Substitutions in a nanobody designed against Cas2

The target is the CRISPR-associated protein Cas2 from Kushneria: MPLNAYIVTCTVEPETRRFERIERELDRCVSWTALSSTTWLVATEQSAEQLMRQLRLHAENTEAVYVMGMADPMEGYGPQRINRWLNRHVPHGNVVPLRAVRGRDASLSTH

The starting nanobody, numbered sequentially rather than by an antibody scheme, is: EVQLVESGGGLVQAGGSLRLSCVASGIRLRSMGLAWYRQPPGNERDWVATIRFGTTTYADSVKGRFTVSRDNAKNTLYLQMNSLEPEDTATYYCWDQVFDIWGQGTLVTVSS

All structures and binding effects described here come from computation, not from experiment.

The first mutant is R28N+F99L. In the starting nanobody, R28 in CDR1 forms a salt bridge with target E15, while F99 in CDR3 rests against target A34 and S36 and hydrogen-bonds through its backbone to target R81. Predicted affinity falls sharply, and the complex cannot be modelled reliably. Losing the charge, the aromatic ring or both could be responsible. The starting sequence remains the working design.

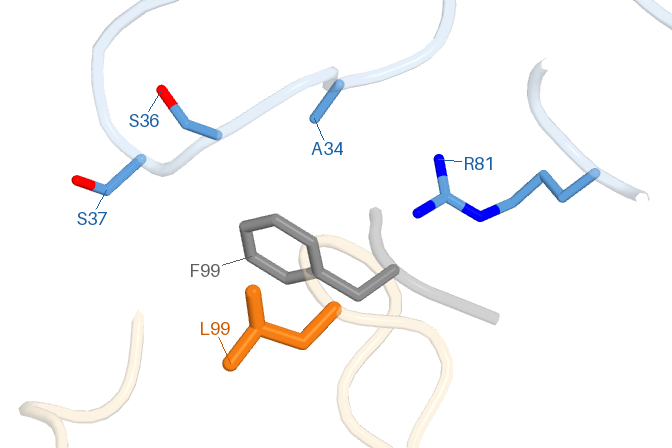
F99L is shown near target A34, S36, S37 and R81, with the old side chain gray, the new one orange and target residues blue. The close-ups each come from a single predicted structure, whose polar contacts are dashed; the text counts only contacts that most of the models share.

R28L+R30Y changes two CDR1 arginines. R28 pairs with target E15, and R30 lies against target P14 and F19, hydrogen-bonds to the P14 backbone and pairs with E23. The result is a large fall in predicted affinity, with no trustworthy binding geometry. Removing both positive charges beside these glutamates is a plausible cause.

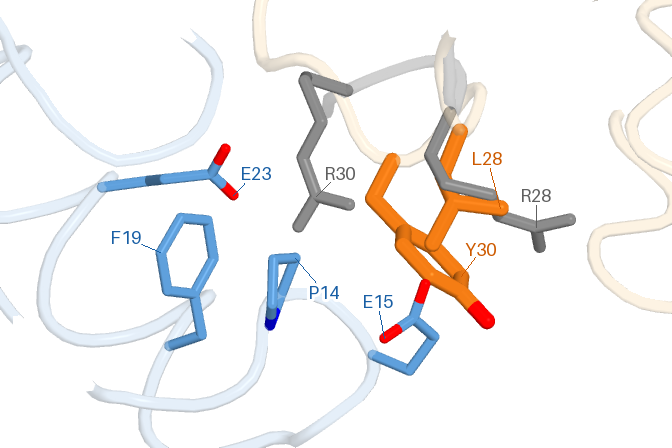
R28L+R30Y is overlaid on the earlier design's pose, beside target P14, E15, F19 and E23.

F99N alone replaces the ring that covers target A34 and S36. Predicted affinity falls steeply, and the nanobody's placement becomes uncertain. Here the loss belongs to a single position. Asparagine keeps the backbone group that bonded to target R81, so the likely problem is that a small polar side chain cannot replace a broad nonpolar face.

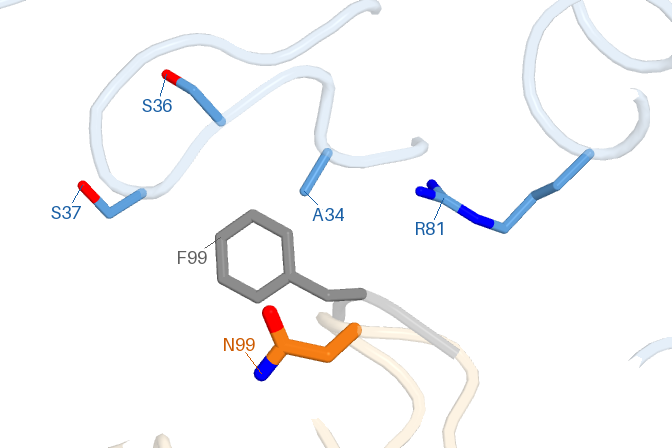
F99N is shown with target A34, S36, S37 and R81.

Next is Q97N+V98Y, in CDR3. Q97 has no consistent contact, while V98 touches target W32 and makes a backbone hydrogen bond to target R81. Predicted affinity is essentially unchanged, so the working design stays. N97 reaches W32, and Y98 spreads over target W32, A34, S37 and W40, hydrogen-bonding to W40 and the S37 backbone. However, the backbone bonds from position 98 to R81 and from binder F53 to target R24 disappear. Gains and losses may simply cancel.

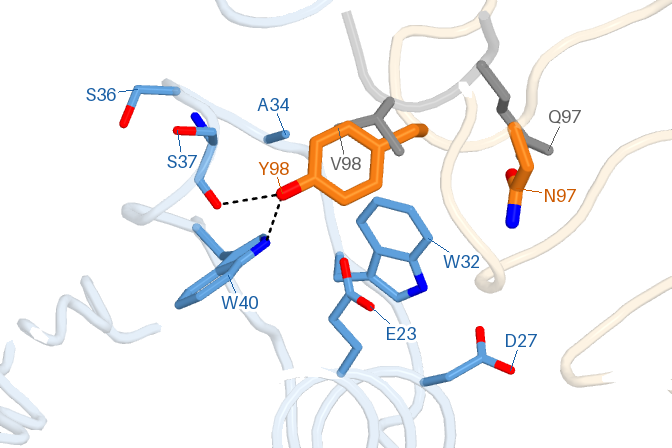
Q97N+V98Y is shown among target E23, D27, W32, A34, S36, S37 and W40.

Q97R+V98A revisits the same pair, the unengaged glutamine and the valine touching target W32 and R81. Predicted affinity rises, and this mutant becomes the working design. R97 forms a salt bridge with target D27 and lies against W32. A98 still touches W32 and trades the R81 bond for a backbone-to-backbone hydrogen bond with target A34, while binder R30 gains a salt bridge to target E15. Arginine probably suits a site offering both a carboxylate and an aromatic ring, and alanine may let the loop approach the target strand, though their contributions cannot be separated.

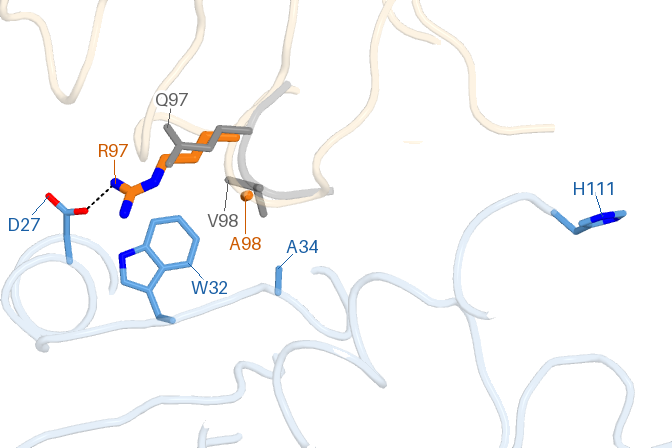
Q97R+V98A is shown with target D27, W32, A34 and H111.

F53D+F99R replaces two phenylalanines. F53 in CDR2 lies along target helix residues E20, E23, R24 and D27, with a backbone bond to R24, and F99 covers target A34 and S36. Predicted affinity falls far below that of the working design, and no dependable complex emerges. Besides the loss of both rings, aspartate would face an acidic surface and arginine would sit near target R81, so repulsion may contribute.

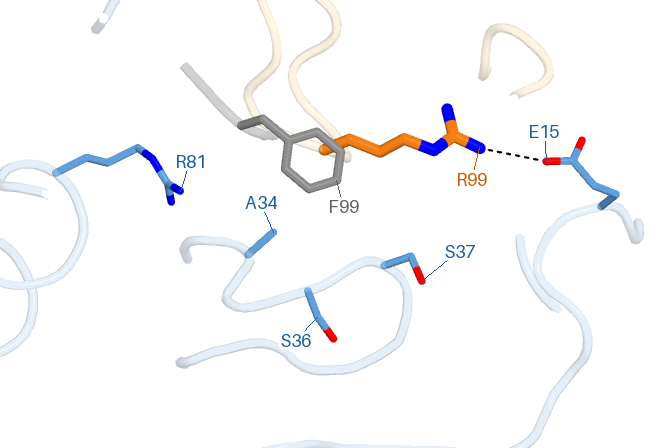
F99R is shown with target E15, A34, S36, S37 and R81.

In F99L+D100L, the ring over target A34 and S36 changes along with its neighbor, which touches target R81. Predicted affinity falls heavily, leaving the binding mode unresolved. Leucine may be a poor stand-in for a flat ring, but removing a negative charge near R81 could also matter.

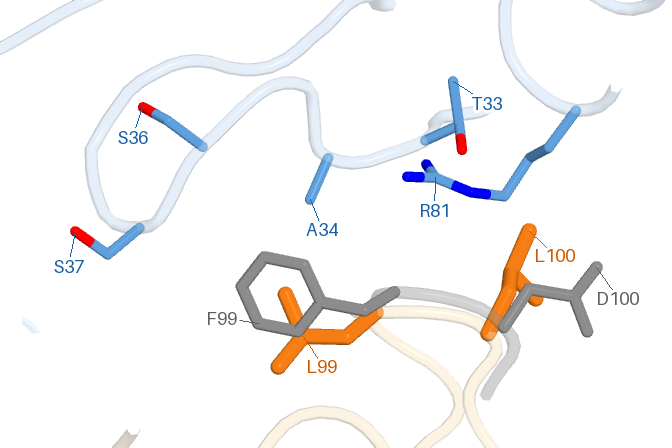
F99L+D100L is shown beside target T33, A34, S36, S37 and R81.

R30H+A98D alters the arginine that contacts target P14, E15, F19 and E23, and the alanine beside target W32 and A34. There is a large fall in predicted affinity, and no reliable structure to inspect. Aspartate may be costly to bury against W32, while histidine would probably lose the salt bridges.

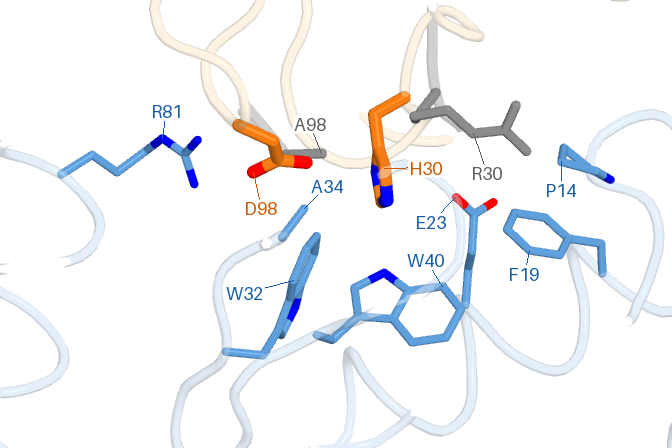
R30H+A98D is shown with target P14, F19, E23, W32, A34, W40 and R81.

R30S by itself shortens that arginine, which pairs with target E15 and E23, touches F19 and bonds to the backbone of P14. Predicted affinity rises, and the substitution joins the working design. S30 only grazes E23, while binder R28 gains a backbone hydrogen bond to target S37. The contacts do not fully explain the gain, but a small residue may let CDR1 settle more comfortably. It also shows that the earlier losses with R30Y and R30H cannot be read as a need for arginine here.

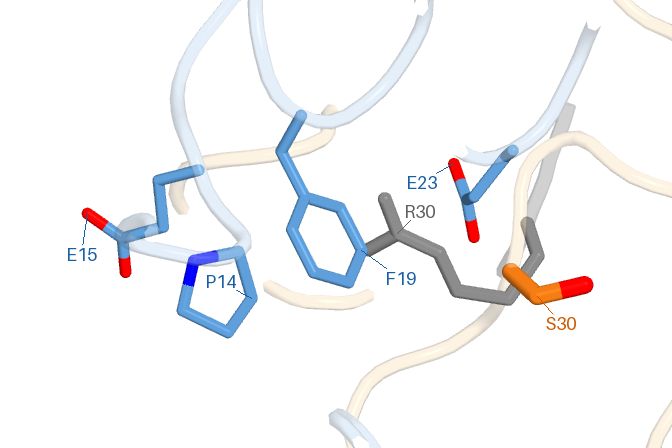
R30S is shown with target P14, E15, F19 and E23.

S31W+F53L changes two residues facing the target helix. S31 touches target E20 and makes a backbone bond to E23, while F53 spans target E20, E23, R24 and D27. Predicted affinity falls a long way, and the docking is uncertain. Tryptophan may crowd the helix, leucine may cover too little of it, or both.

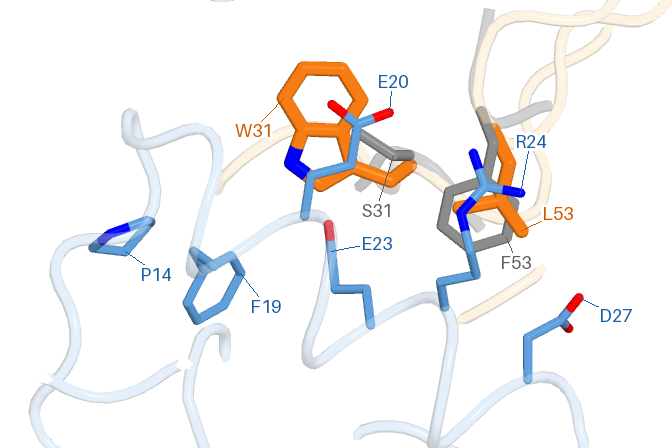
S31W+F53L is overlaid on the earlier design's pose, with target P14, F19, E20, E23, R24 and D27.

S30R+R97N replaces the serine that brushes target E23 and the arginine that engages target D27 and W32. Predicted affinity falls markedly. R30 recovers its contacts with target P14, F19 and E23, and binder S31 bonds to target E20, but binder R28 loses its bond to target S37. N97 still touches W32 but cannot form the D27 salt bridge. Undoing the favorable R30S and losing that charge pair probably both contribute.

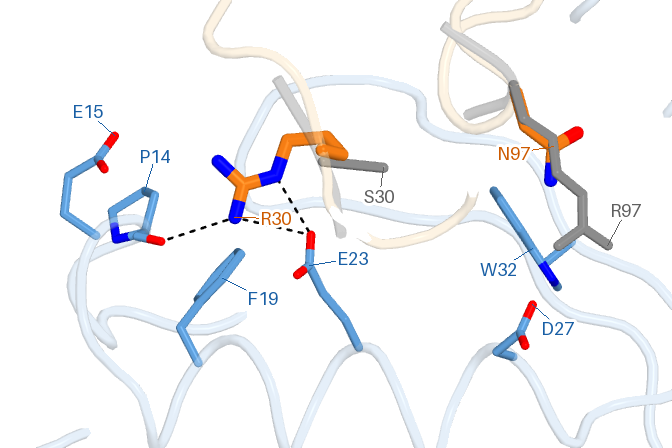
S30R+R97N is shown with target P14, E15, F19, E23, D27 and W32.

R28L+S31H stays within CDR1. R28 now touches target P14, E15 and S37, with a salt bridge to E15 and a backbone bond to S37, and S31 sits by target E20 and E23. For this pair, predicted affinity falls sharply. L28 keeps only P14, whereas H31 retains the serine's contacts and adds a hydrogen bond to E23. That pattern points to the missing arginine, although a cost from histidine cannot be excluded.

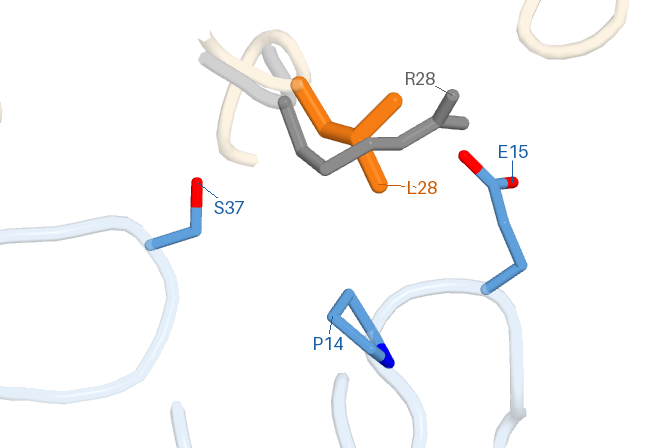
R28L is shown beside target P14, E15 and S37.

R28E+F53D puts acids in place of the arginine paired with target E15 and the ring on the target helix. A steep fall in predicted affinity follows, with no credible placement of the nanobody. Both new side chains would face target carboxylates, making repulsion a likely factor.

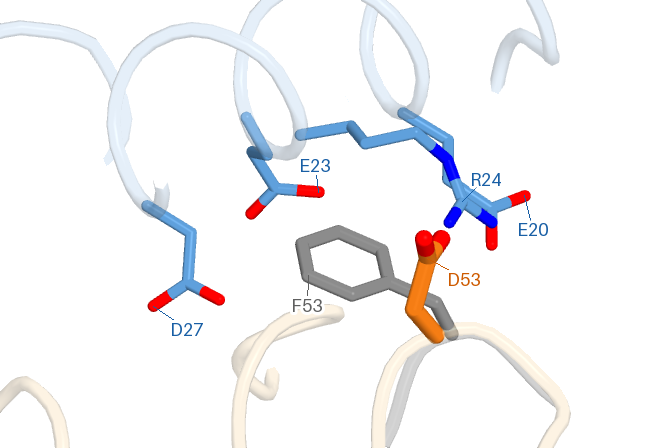
F53D is overlaid on the earlier design's pose, with target E20, E23, R24 and D27.

R52Y+F99E changes the CDR2 arginine that pairs with target D27 and the ring over target A34 and S36. Predicted affinity falls substantially. Y52 touches and hydrogen-bonds to D27, but binder F53 loses contact with it. E99 keeps the backbone bond to target R81 and adds a salt bridge there, yet no longer covers A34 or S36. The new polar contacts apparently do not repay the lost packing and the lost D27 salt bridge.

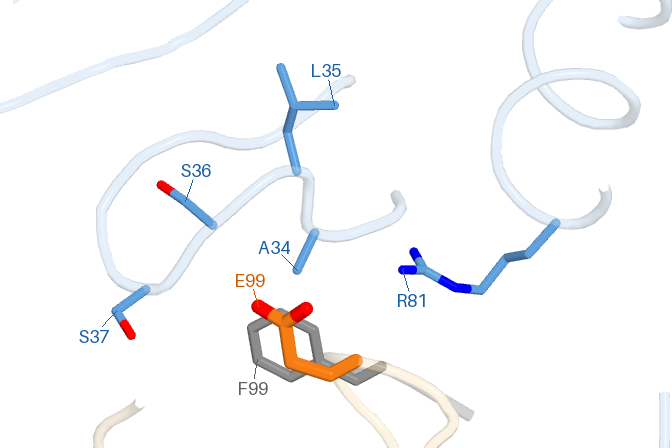
F99E is shown with target A34, L35, S36, S37 and R81.

R28I+F99L places aliphatic side chains where arginine meets target P14, E15 and S37 and phenylalanine meets target A34 and S36. Predicted affinity falls severely, and the complex is poorly defined. This fits a preference for charge at 28 and a ring at 99 without separating the two.

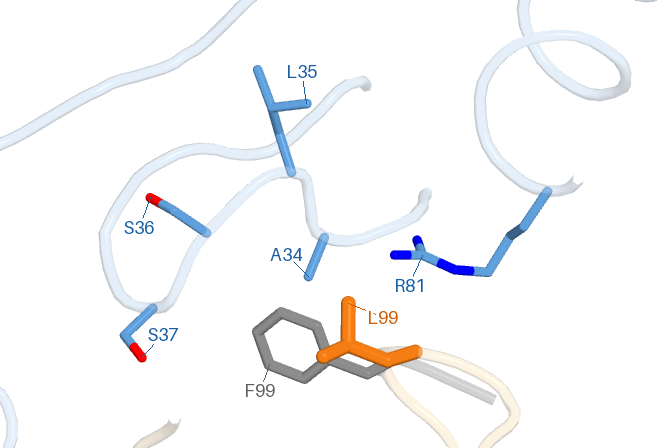
F99L is overlaid on the earlier design's pose, with target A34, L35, S36, S37 and R81.

L34Q+I101Q replaces hydrophobic residues in CDR1 and CDR3, neither of which consistently touches the target. Predicted affinity rises, making this the working design. Neither glutamine makes steady contact either, but other residues shift. Binder R28 gains a salt bridge to target E23, and binder S30 and S31 hydrogen-bond to target E23 and E20, respectively. R28 loses its bond to target S37 and its packing against target E15, though that salt bridge survives, and binder M32 leaves target L26. The benefit is presumably indirect, perhaps through loop shape.

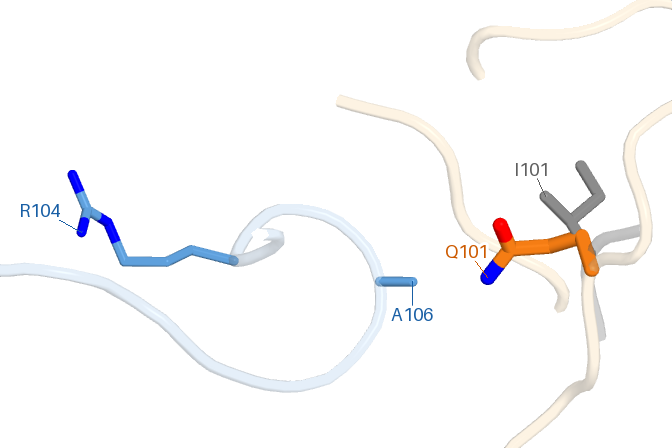
I101Q is shown with target R104 and A106.

The best design overall carries R30S+L34Q+Q97R+A98 in place of V98, together with I101Q. Its interface is modelled with confidence, and its predicted affinity is far above that of the starting nanobody: EVQLVESGGGLVQAGGSLRLSCVASGIRLSSMGQAWYRQPPGNERDWVATIRFGTTTYADSVKGRFTVSRDNAKNTLYLQMNSLEPEDTATYYCWDRAFDQWGQGTLVTVSS

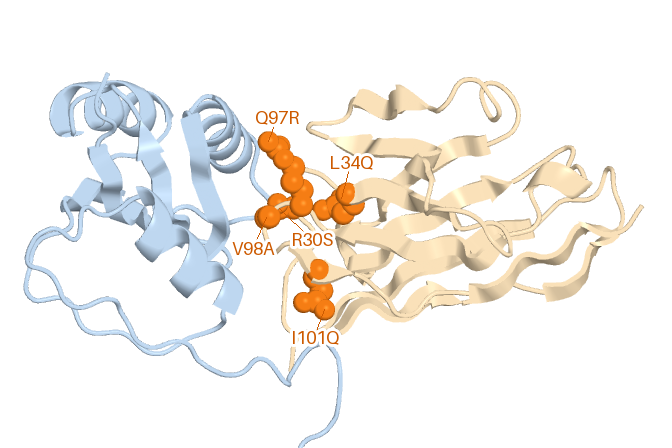
The final complex is shown with the target pale blue, the binder pale orange and side chains that differ from the start as orange spheres.

For this target, the predictions favor positive charge facing the acidic residues, with binder R28 at target E15 and E23, and binder R52 and R97 at target D27. They also favor aromatic rings, with binder F53 along the target helix and binder F99 over target A34 and S36. The evidence is most direct for F99, since R28, R52 and F53 are only ever changed alongside another residue. Binder M32, never varied, lies against target E23, D27 and W32.

Small polar side chains appear to suit binder positions 30 and 31. Alanine at 98 accompanies a backbone bond to the target strand, though tyrosine is tolerated alongside N97, and the glutamines at 34 and 101 are favored as a pair. The predictions argue against placing acids opposite the target's acidic patch, removing the arginines at 28, 52 or 97, or exchanging either phenylalanine for an aliphatic or polar residue, even one that offers a new salt bridge.